# Substitutions in an antibody Fv against an anti-sigma factor antagonist

A lone phenylalanine sat among the aliphatic and polar side chains of a mostly helical site on the target, an anti-sigma factor antagonist from Alphaproteobacteria. All structures and binding changes here came from computation, with nothing measured.

Target sequence: MMESQTIGEMRVLSLTGRLDSINAAEMEAAIVAEIREGAVRLVLDCSGLTYVSSAGLRVFLVVAKRMREIGGRVILAGLAPSVKEVFAISGFLQILTVCETRDDAIAMYEQEAAR

Starting Fv: VH: EVQLVESGGGLVQPGGSLKLSCAASGFTFSSYFMNWVRQAPGKGLEWVARILNKILGSDTYYADSVKDRFTISRDDSKNTAYLQMNNLKTEDTAVYYCARLPLGDPSVSAYWGQGTLVTVSS VL: QTVVTQEPSLTVSPGGTVTLTCGSSTGAVDEFDSANWVQQKPGQAPRGLIGSTSKRNSGTPARFSGSLLGGKAALTLSGVQPEDEAEYYCLLQLFDESVFGGGTKLTVL

The two are predicted to dock like this:
């Protein structure tokens, strides 16, 4: 399940529940639709995610690559410890930007804009 | 020292089956993704299959050319990866390498076995 | 189906500098493609050189460096040695798919 919010120049998407092989394609399509609407500063609020499978991890990589292609960026926020472990083991924490909270992600974008 | 040793290659007729093994040592096998890569005589490298680590449920991925005919698996208690090859075709003739390849994690070094030859011929 | 493209062959003098490139049919190559560079000499098993775009494997000489260049993965060899004559493969990896390039034969003359 996904909810969308616009905060200034940022698009914040709140993801909830499980992200697995059953719903990964639908979630990817929903996020890609937000990107097509011109979201160039994207925050994925993952604080509501309880589980991510390998199919779910693929969604995050696809989104990050699409954001790069349009000259934009994605920041993930609020990964629960068990979900964050999945990202760490796969090596994705080395190539994805992760913050503790959505407010931290928003602050990071605001700091980059002031530079 | 990381070591990967393939075995189980040989001569098989088209339509036959063969199971390859990759014995691993020198690292915590259950924590790493494992891959099979093949090289036909005189040709380049072709990725065949990957199996993820235990924490990611040992999920599997395949190249289109082998999908539904080949099955990658692992037994973490034996530090061994396997490739079950069914309905073999002459174009499956290759040296098959077992490899530990990094995916996103820059701290993971790549290691390759010496390969095992599979020949599919009438 | 993704196609990964490399120069079929390149020539460099000993002590020279050469850059091999690796392009994707699906678009620009970036850090999310997790490019790997693999060396293979005749009659030998492949040897990993570079992973995760730019990280040298253990034992990879410092003259090898990986980068992103002009929408492609790049392997740069500075101060080329005669023993660097080999075939070099690029591997691009998405989580559920991996594709090798056709390889570049590097000749050192």
């Amino acid at each position: 399940m996904m909810e969308s919010q616009t905060i200034g120049e940022m698009r914040v998407l709140s993801l909830t529940g499980r992200l697995d092989s059953i719903n990964a394609a639908e979630m990817e399509a929903a996020i890609v639709a937000e990107i097509r609407e011109g979201a160039v500063r994207l925050v994925l609020d993952c604080s509501g995610l309880t589980y991510v499978s390998s199919a779910g991890l693929r969604v995050f990589l696809v989104v990050a690559k699409r954001m790069r292609e349009i000259g934009g960026r994605v920041i993930l926020a609020g990964l629960a410890p068990s979900v964050k472990e999945v990202f760490a083991i796969s090596g994705f924490l080395q190539i994805l930007t992760v913050c503790e909270t959505r407010d931290d992600a928003i602050a990071m974008y605001e700091q980059e804009a002031a530079r | 020292e990381v070591q990967l040793v393939e075995s189980g290659g040989g001569l098989v007729q088209p339509g036959g089956s063969l199971k390859l093994s990759c014995a691993a040592s020198g690292f915590t096998f259950s924590s790493y993704f494992m891959n099979w890569v093949r090289q036909a005589p005189g040709k380049g490298l072709e990725w065949v299959a990957r199996i993820l680590n235990k924490i990611l449920g040992s999920d599997t991925y395949y190249a289109d050319s082998v999908k539904d005919r080949f099955t990658i698996s692992r037994d973490d208690s034996k530090n061994t990866a396997y490739l079950q090859m069914n309905n073999l075709k002459t174009e499956d003739t290759a040296v098959y390498y077992c490899a530990r390849l990094p995916l996103g994690d820059p701290s993971v070094s790549a290691y390759w076995g010496q390969g095992t030859l599979v020949t599919v011929s009438s | 189906q993704t196609v990964v493209t490399q120069e079929p062959s390149l020539t460099v003098s000993p002590g020279g500098t050469v850059t091999l490139t690796c392009g994707s049919s699906t678009g620009a190559v970036d850090e999310f493609d997790s490019a790997n560079w693999v060396q293979q000499k005749p009659g030998q098993a492949p040897r990993g050189l570079i992973g995760s775009t730019s990280k040298r494997n253990s034992g990879t000489p410092a003259r090898f460096s990986g980068s992103l260049l002009g929408g492609k993965a790049a392997l740069t060899l500075s101060g080329v040695q005669p023993e660097d004559e080999a075939e070099y493969y690029c591997l691009l990896q998405l989580f559920d798919e991996s594709v090798f390039g056709g390889g570049t034969k590097l000749t050192v003359l």

HC and LC mark the binder's heavy and light chains, and residues without either label belong to the target. Numbering runs sequentially along each chain.

## 1. HC D59K and LC F32L

Swapping in HC D59K and LC F32L gave a far weaker predicted binder. HC D59 had hydrogen-bonded to target S54, while LC F32 in CDR-L1 had rested against A64, K65 and I95. The mutant could not be placed reliably, and neither substitution could be blamed alone.

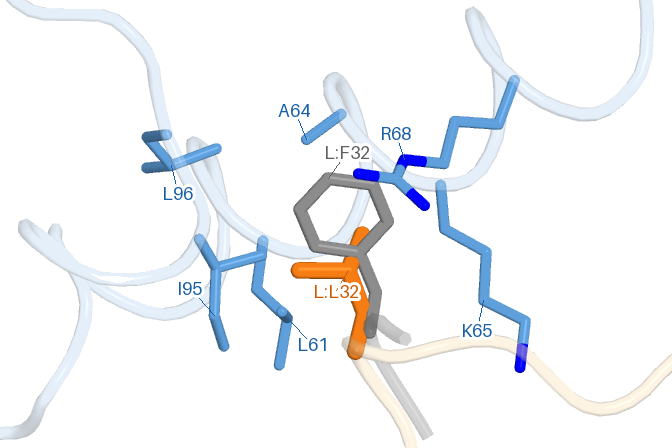
LC F32L beside target A64, K65 and I95, with the old side chain gray, the new one orange and target residues blue. Each close-up shows one of several predicted models, with close polar atoms joined by dashes; the description keeps to bonds found in a majority of the models.

## 2. LC L94F and LC F95S

The binder was altered by LC L94F and LC F95S, and its modelled grip loosened. In CDR-L3, LC L94 had made no lasting contact, but LC F95 had lain against target S54, L57, R58, L61 and F92. Serine probably could not cover that largely nonpolar surface, although the mutant's pose was uncertain and the added neighboring ring may also have mattered.

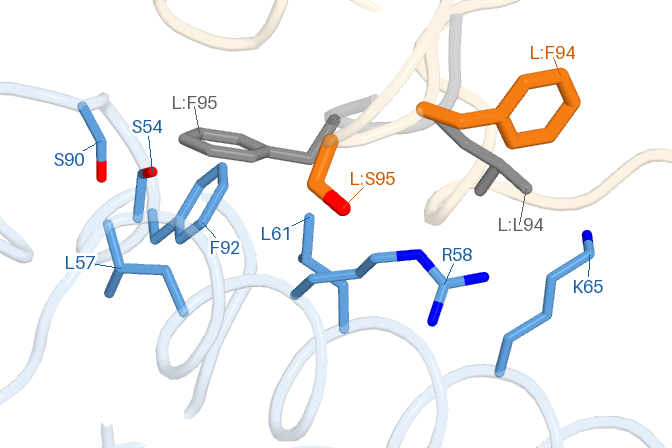
LC L94F and LC F95S laid onto the parent's pose, near target L57, R58, L61 and F92.

## 3. LC D33N and LC D96E

The short version for LC D33N with LC D96E: likely much worse binding. The aspartates had formed salt bridges with target K65 and R58, respectively. One substitution removed a charge and the other lengthened its reach, so either could have spoiled an ion pair, but no dependable structure showed which.

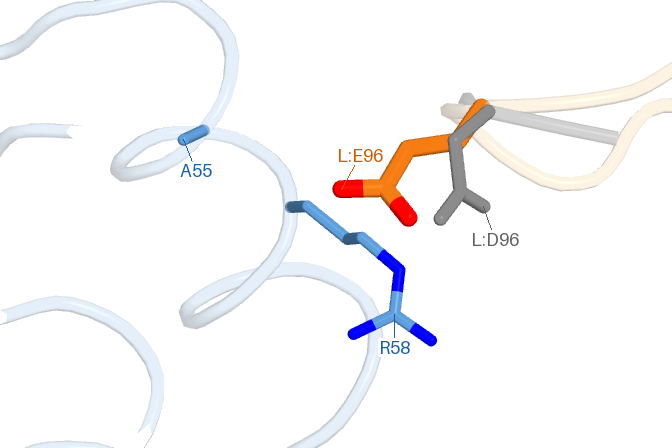
LC D96E laid onto the parent's pose, with target A55 and R58.

## 4. HC L103Y and LC Q93V

The mutant carrying HC L103Y and LC Q93V showed a gain in computed affinity. In CDR-H3, HC L103 had lacked a steady partner, whereas the tyrosine reached target L61 and F92. HC I55 also picked up E85 and V86, and HC L56 met S54. LC position 93 made no regular contact before or after. Nonpolar packing by the larger ring was a plausible cause, though an indirect effect of the valine remained possible. Both substitutions entered the parent sequence.

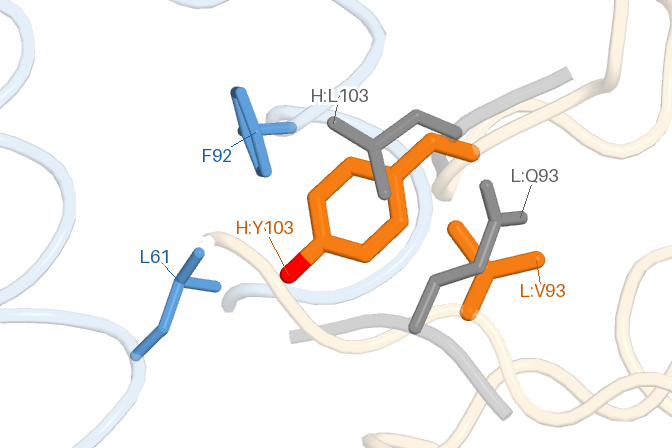
HC L103Y and LC Q93V, with target L61 and F92.

## 5. HC I55M and LC F32M

Once HC I55M and LC F32M were introduced, the predicted interaction weakened sharply. HC I55 in CDR-H2 had touched target E85, V86 and I89, and LC F32 had touched A64, K65, R68 and I95. Flexible methionines may have fitted less well than the branched chain or the ring, but the mutant's placement was too doubtful to tell.

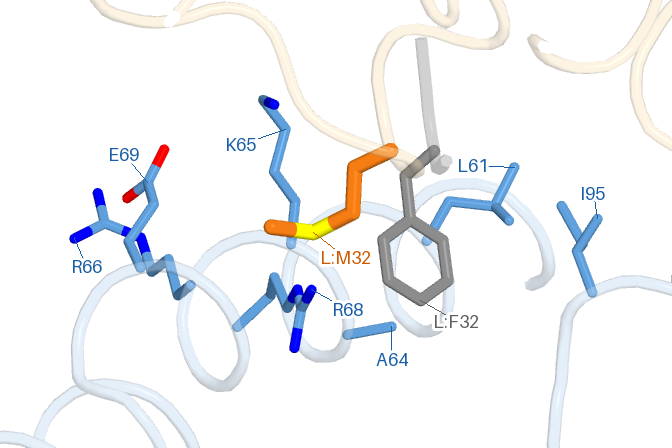
LC F32M overlaid on the parent's pose, near target A64, K65, R68 and I95.

## 6. HC N53M and HC D105T

With HC N53M and HC D105T applied, expected binding was greatly reduced. HC N53 had hydrogen-bonded to target S90, and HC D105 had leaned on G91 and Q94. No trustworthy pose emerged, so the contacts left the loss unexplained.

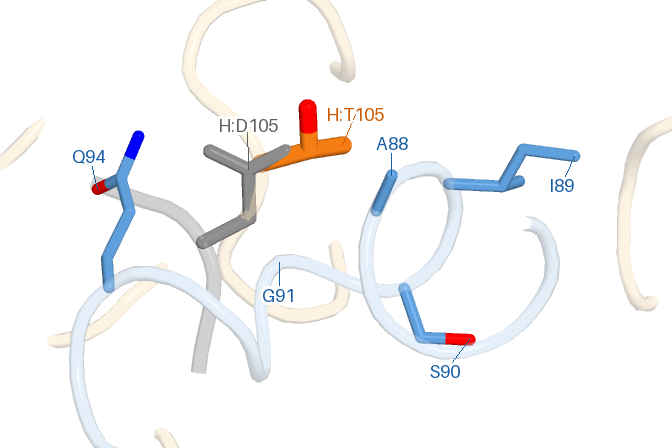
HC D105T beside target S90, G91 and Q94.

## 7. HC G104Y

Swapping in HC G104Y produced a stronger predicted binder. The CDR-H3 glycine had only grazed target G91, Q94 and I95. Tyrosine settled against L61, G91, F92 and I95, and its backbone hydrogen-bonded to that of S90. HC F33 gained I89, while HC I55 and HC L56 gave up the contacts acquired in mutant 4. Covering the hydrophobic patch apparently outweighed those losses, and the substitution joined the parent sequence.

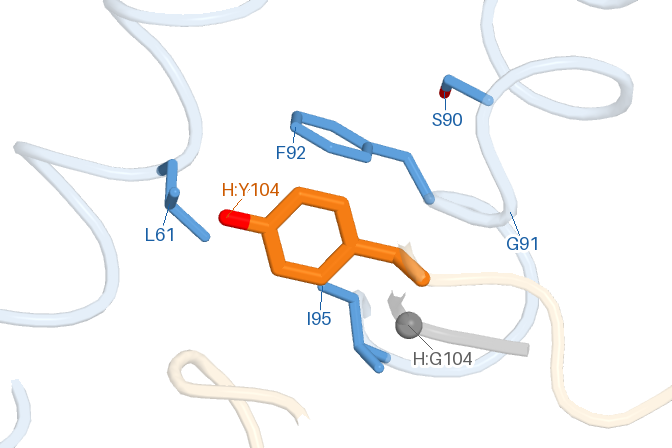
HC G104Y among target L61, S90, G91, F92 and I95.

## 8. HC Y104L and LC E31W

The binder was altered by HC Y104L and LC E31W, and its computed hold slackened greatly. Leucine kept target G91, F92 and I95 but lost L61 and the backbone bond to S90. Tryptophan lay against R68, where glutamate had made a salt bridge. Shorter reach, lost charge pairing or both could have accounted for the drop.

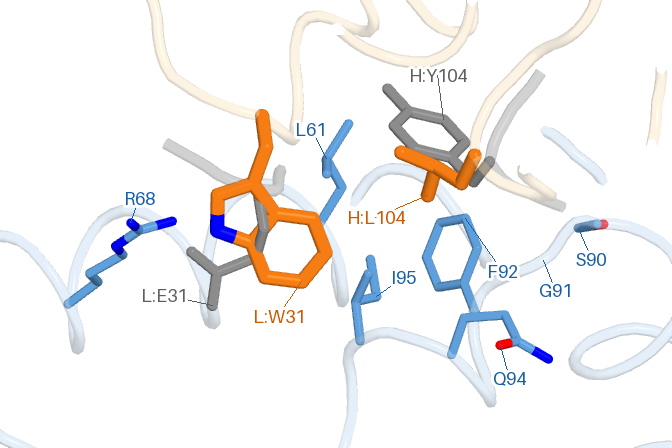
HC Y104L and LC E31W, with target L61, R68, F92 and I95.

## 9. HC D105N and LC D30W

In brief, HC D105N with LC D30W meant far worse predicted binding. HC position 105 only skimmed the target in either form. LC D30 traded its salt bridge to target K65 for tryptophan packing against K65 and R68, which suggested that bulk was a poor replacement for negative charge beside these basic residues.

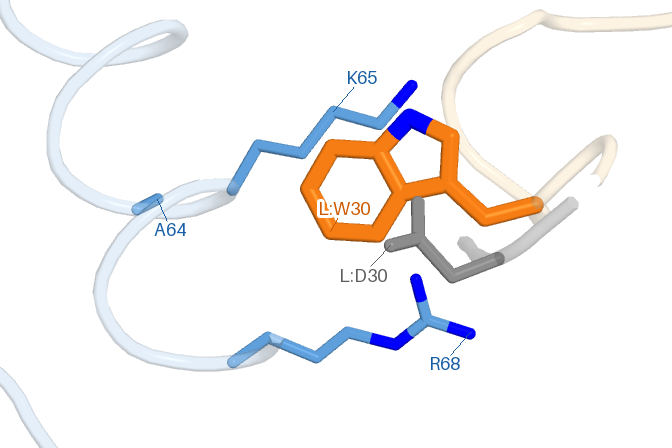
LC D30W beside target A64, K65 and R68.

## 10. LC F32E

Mutant LC F32E, assessed against the target, showed a large loss in predicted affinity. The ring had contacted target L61, A64, K65 and I95, and the glutamate version found no convincing pose. Despite the positive charges nearby, this position seemed to need a nonpolar ring, perhaps because burying a carboxylate against leucine and isoleucine is costly.

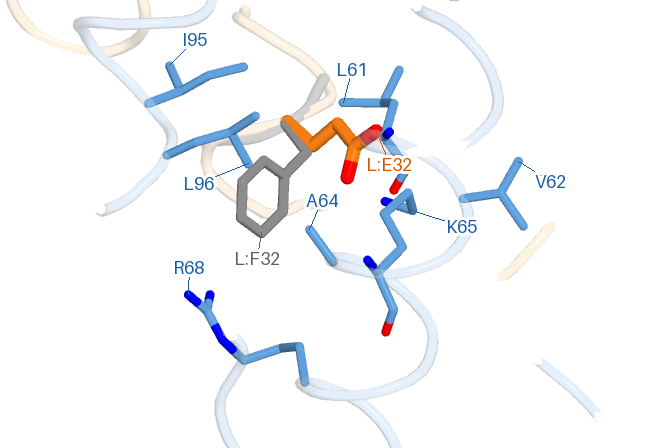
LC F32E laid onto the parent's pose, near target L61, A64, K65 and I95.

## 11. HC N53A and HC D105N

Once HC N53A and HC D105N were introduced, the modelled interaction strengthened. HC position 53 only brushed target I89 before and after. HC N105, unlike the loosely engaged aspartate, hydrogen-bonded to the backbone of A88 and I89 and rested on G91. HC I55 regained E85 and V86, and HC F33 shifted from I89 to S90.

An amide can donate hydrogen bonds to backbone carbonyls, which a carboxylate cannot, and this may have explained the gain. However, the same asparagine had not made these bonds in mutant 9, so its benefit may have depended on the accompanying substitution. Both substitutions were carried into the parent sequence.

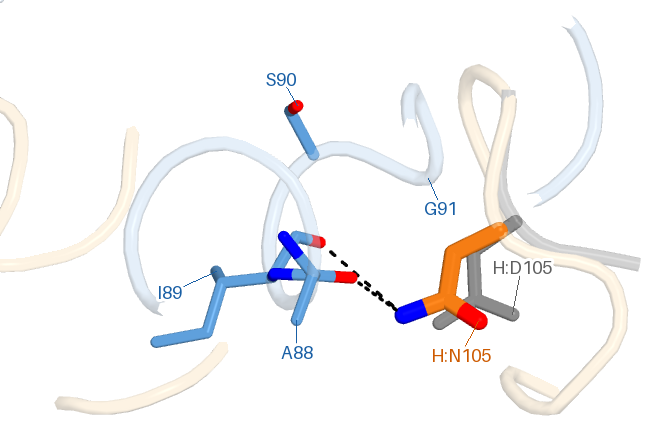
HC D105N beside target A88, I89, S90 and G91.

## 12. HC Y104G and LC D33N

With HC Y104G and LC D33N applied, binding was predicted to fall steeply. Glycine surrendered the ring's contacts with target L61, G91, F92 and I95, and scarcely reached L93 and Q94. LC N33 lost the salt bridge to K65, and the Fv adopted a different pose. Two anchors had seemingly gone at once, so their costs could not be separated.

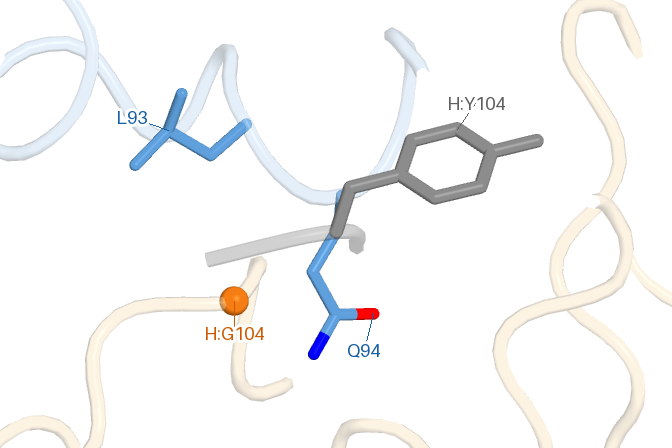
HC Y104G with the old binder laid onto the new pose, near target L93 and Q94.

## 13. HC I55L

Swapping in HC I55L left predicted binding about level with the parent sequence. Leucine met target E85, V86 and I89 just as isoleucine had, and HC L56 added a contact with I89. Either aliphatic shape appeared to serve, and isoleucine was retained.

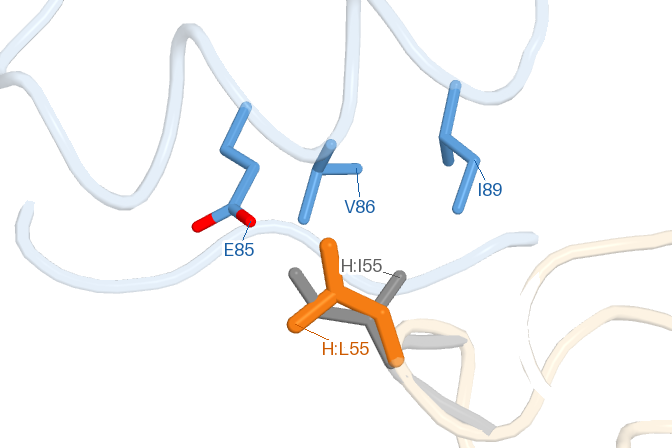
HC I55L beside target E85, V86 and I89.

## 14. LC F32T and LC D33Y

The binder was altered by LC F32T and LC D33Y, which loosened its modelled grip severely. LC F32 had spanned target L61, A64, K65, R68 and I95, whereas threonine made only glancing contact with the last two. LC Y33 found no stable partner to replace K65. The heavy chain shifted too, gaining some contacts while HC I55 left E85 and I89 and HC Y103 left S90. Losing both packing and charge in CDR-L1 probably unsettled the wider interface.

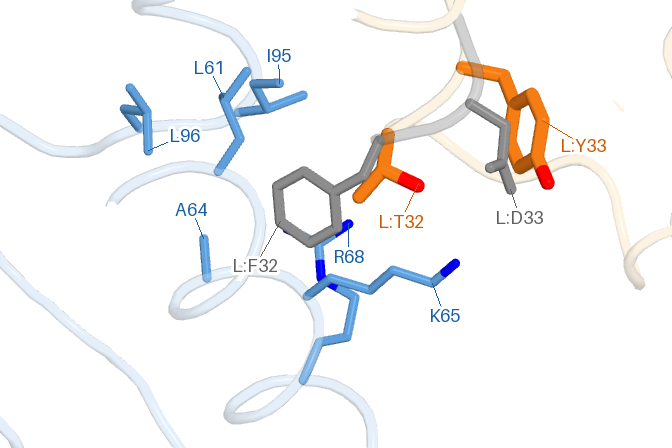
LC F32T and LC D33Y, with target L61, K65, R68 and I95.

## 15. HC Y104R and HC P106R

The short version for HC Y104R with HC P106R: much poorer expected binding. HC R104 kept target G91 and F92 but lost L61 and I95. HC R106 touched I89 and hydrogen-bonded to its backbone, replacing proline's contact with Q94, while HC N105 lost its backbone bonds and its contact with G91. The new bond apparently did not repay the disruption from two long, charged side chains.

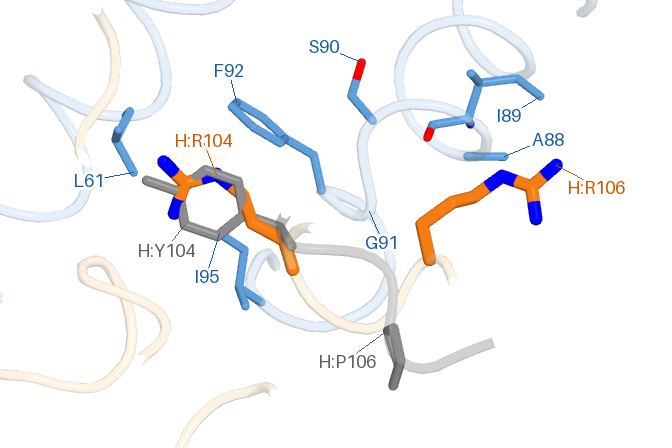
HC Y104R and HC P106R, with target L61, I89, G91, F92 and I95.

## 16. HC L52Y

Mutant HC L52Y showed essentially no change in computed affinity. In CDR-H2, tyrosine sat against target S54, which leucine had hardly reached. HC S107 gained a hydrogen bond to Q94, while HC Y104 lost G91. These changes may have offset one another, and the substitution was not kept.

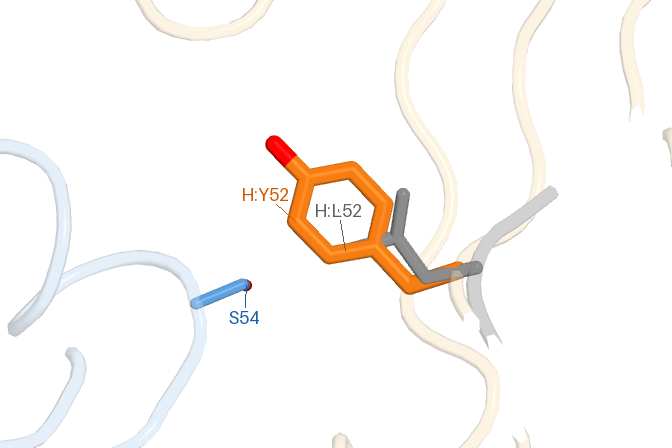
HC L52Y beside target S54.

## The final design and what the target favored

The best design was mutant 11, which carried HC N53A, HC L103Y, HC G104Y, HC D105N and LC Q93V. It was predicted to bind far better than the starting Fv, with a confidently modelled interface.

Final sequence: VH: EVQLVESGGGLVQPGGSLKLSCAASGFTFSSYFMNWVRQAPGKGLEWVARILAKILGSDTYYADSVKDRFTISRDDSKNTAYLQMNNLKTEDTAVYYCARLPYYNPSVSAYWGQGTLVTVSS VL: QTVVTQEPSLTVSPGGTVTLTCGSSTGAVDEFDSANWVQQKPGQAPRGLIGSTSKRNSGTPARFSGSLLGGKAALTLSGVQPEDEAEYYCLLVLFDESVFGGGTKLTVL

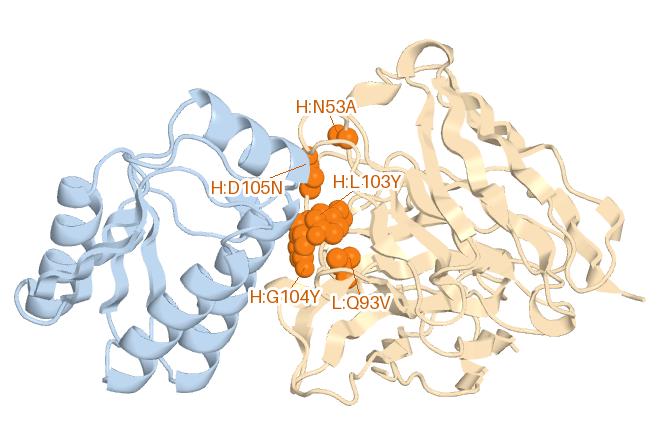
The whole final complex, with the target pale blue, the binder pale orange and side chains that differ from the start as orange spheres.

The predictions favored aromatic rings over the target's hydrophobic surface: HC Y104 on L61, F92 and I95, LC F32 around L61, A64 and I95, and LC F95 on R58, L61 and V62. Only the first two were supported by single substitutions. Along the basic edge they favored acids, with LC D30, LC E31 and LC D33 pairing with K65 and R68, and LC D96 with R58, although each was changed only in double mutants.

Around target A88 to G91, the favored arrangement had HC N105 bonding to the backbone and HC Y103 now resting on S90, with a small alanine at HC position 53. HC D59 and HC Y61 hydrogen-bonded to S54, and HC position 55 accepted isoleucine or leucine against V86 and I89. The predictions argued against shrinking the rings or replacing them with charged residues, neutralizing the CDR-L1 acids, or trading a salt bridge for bulk.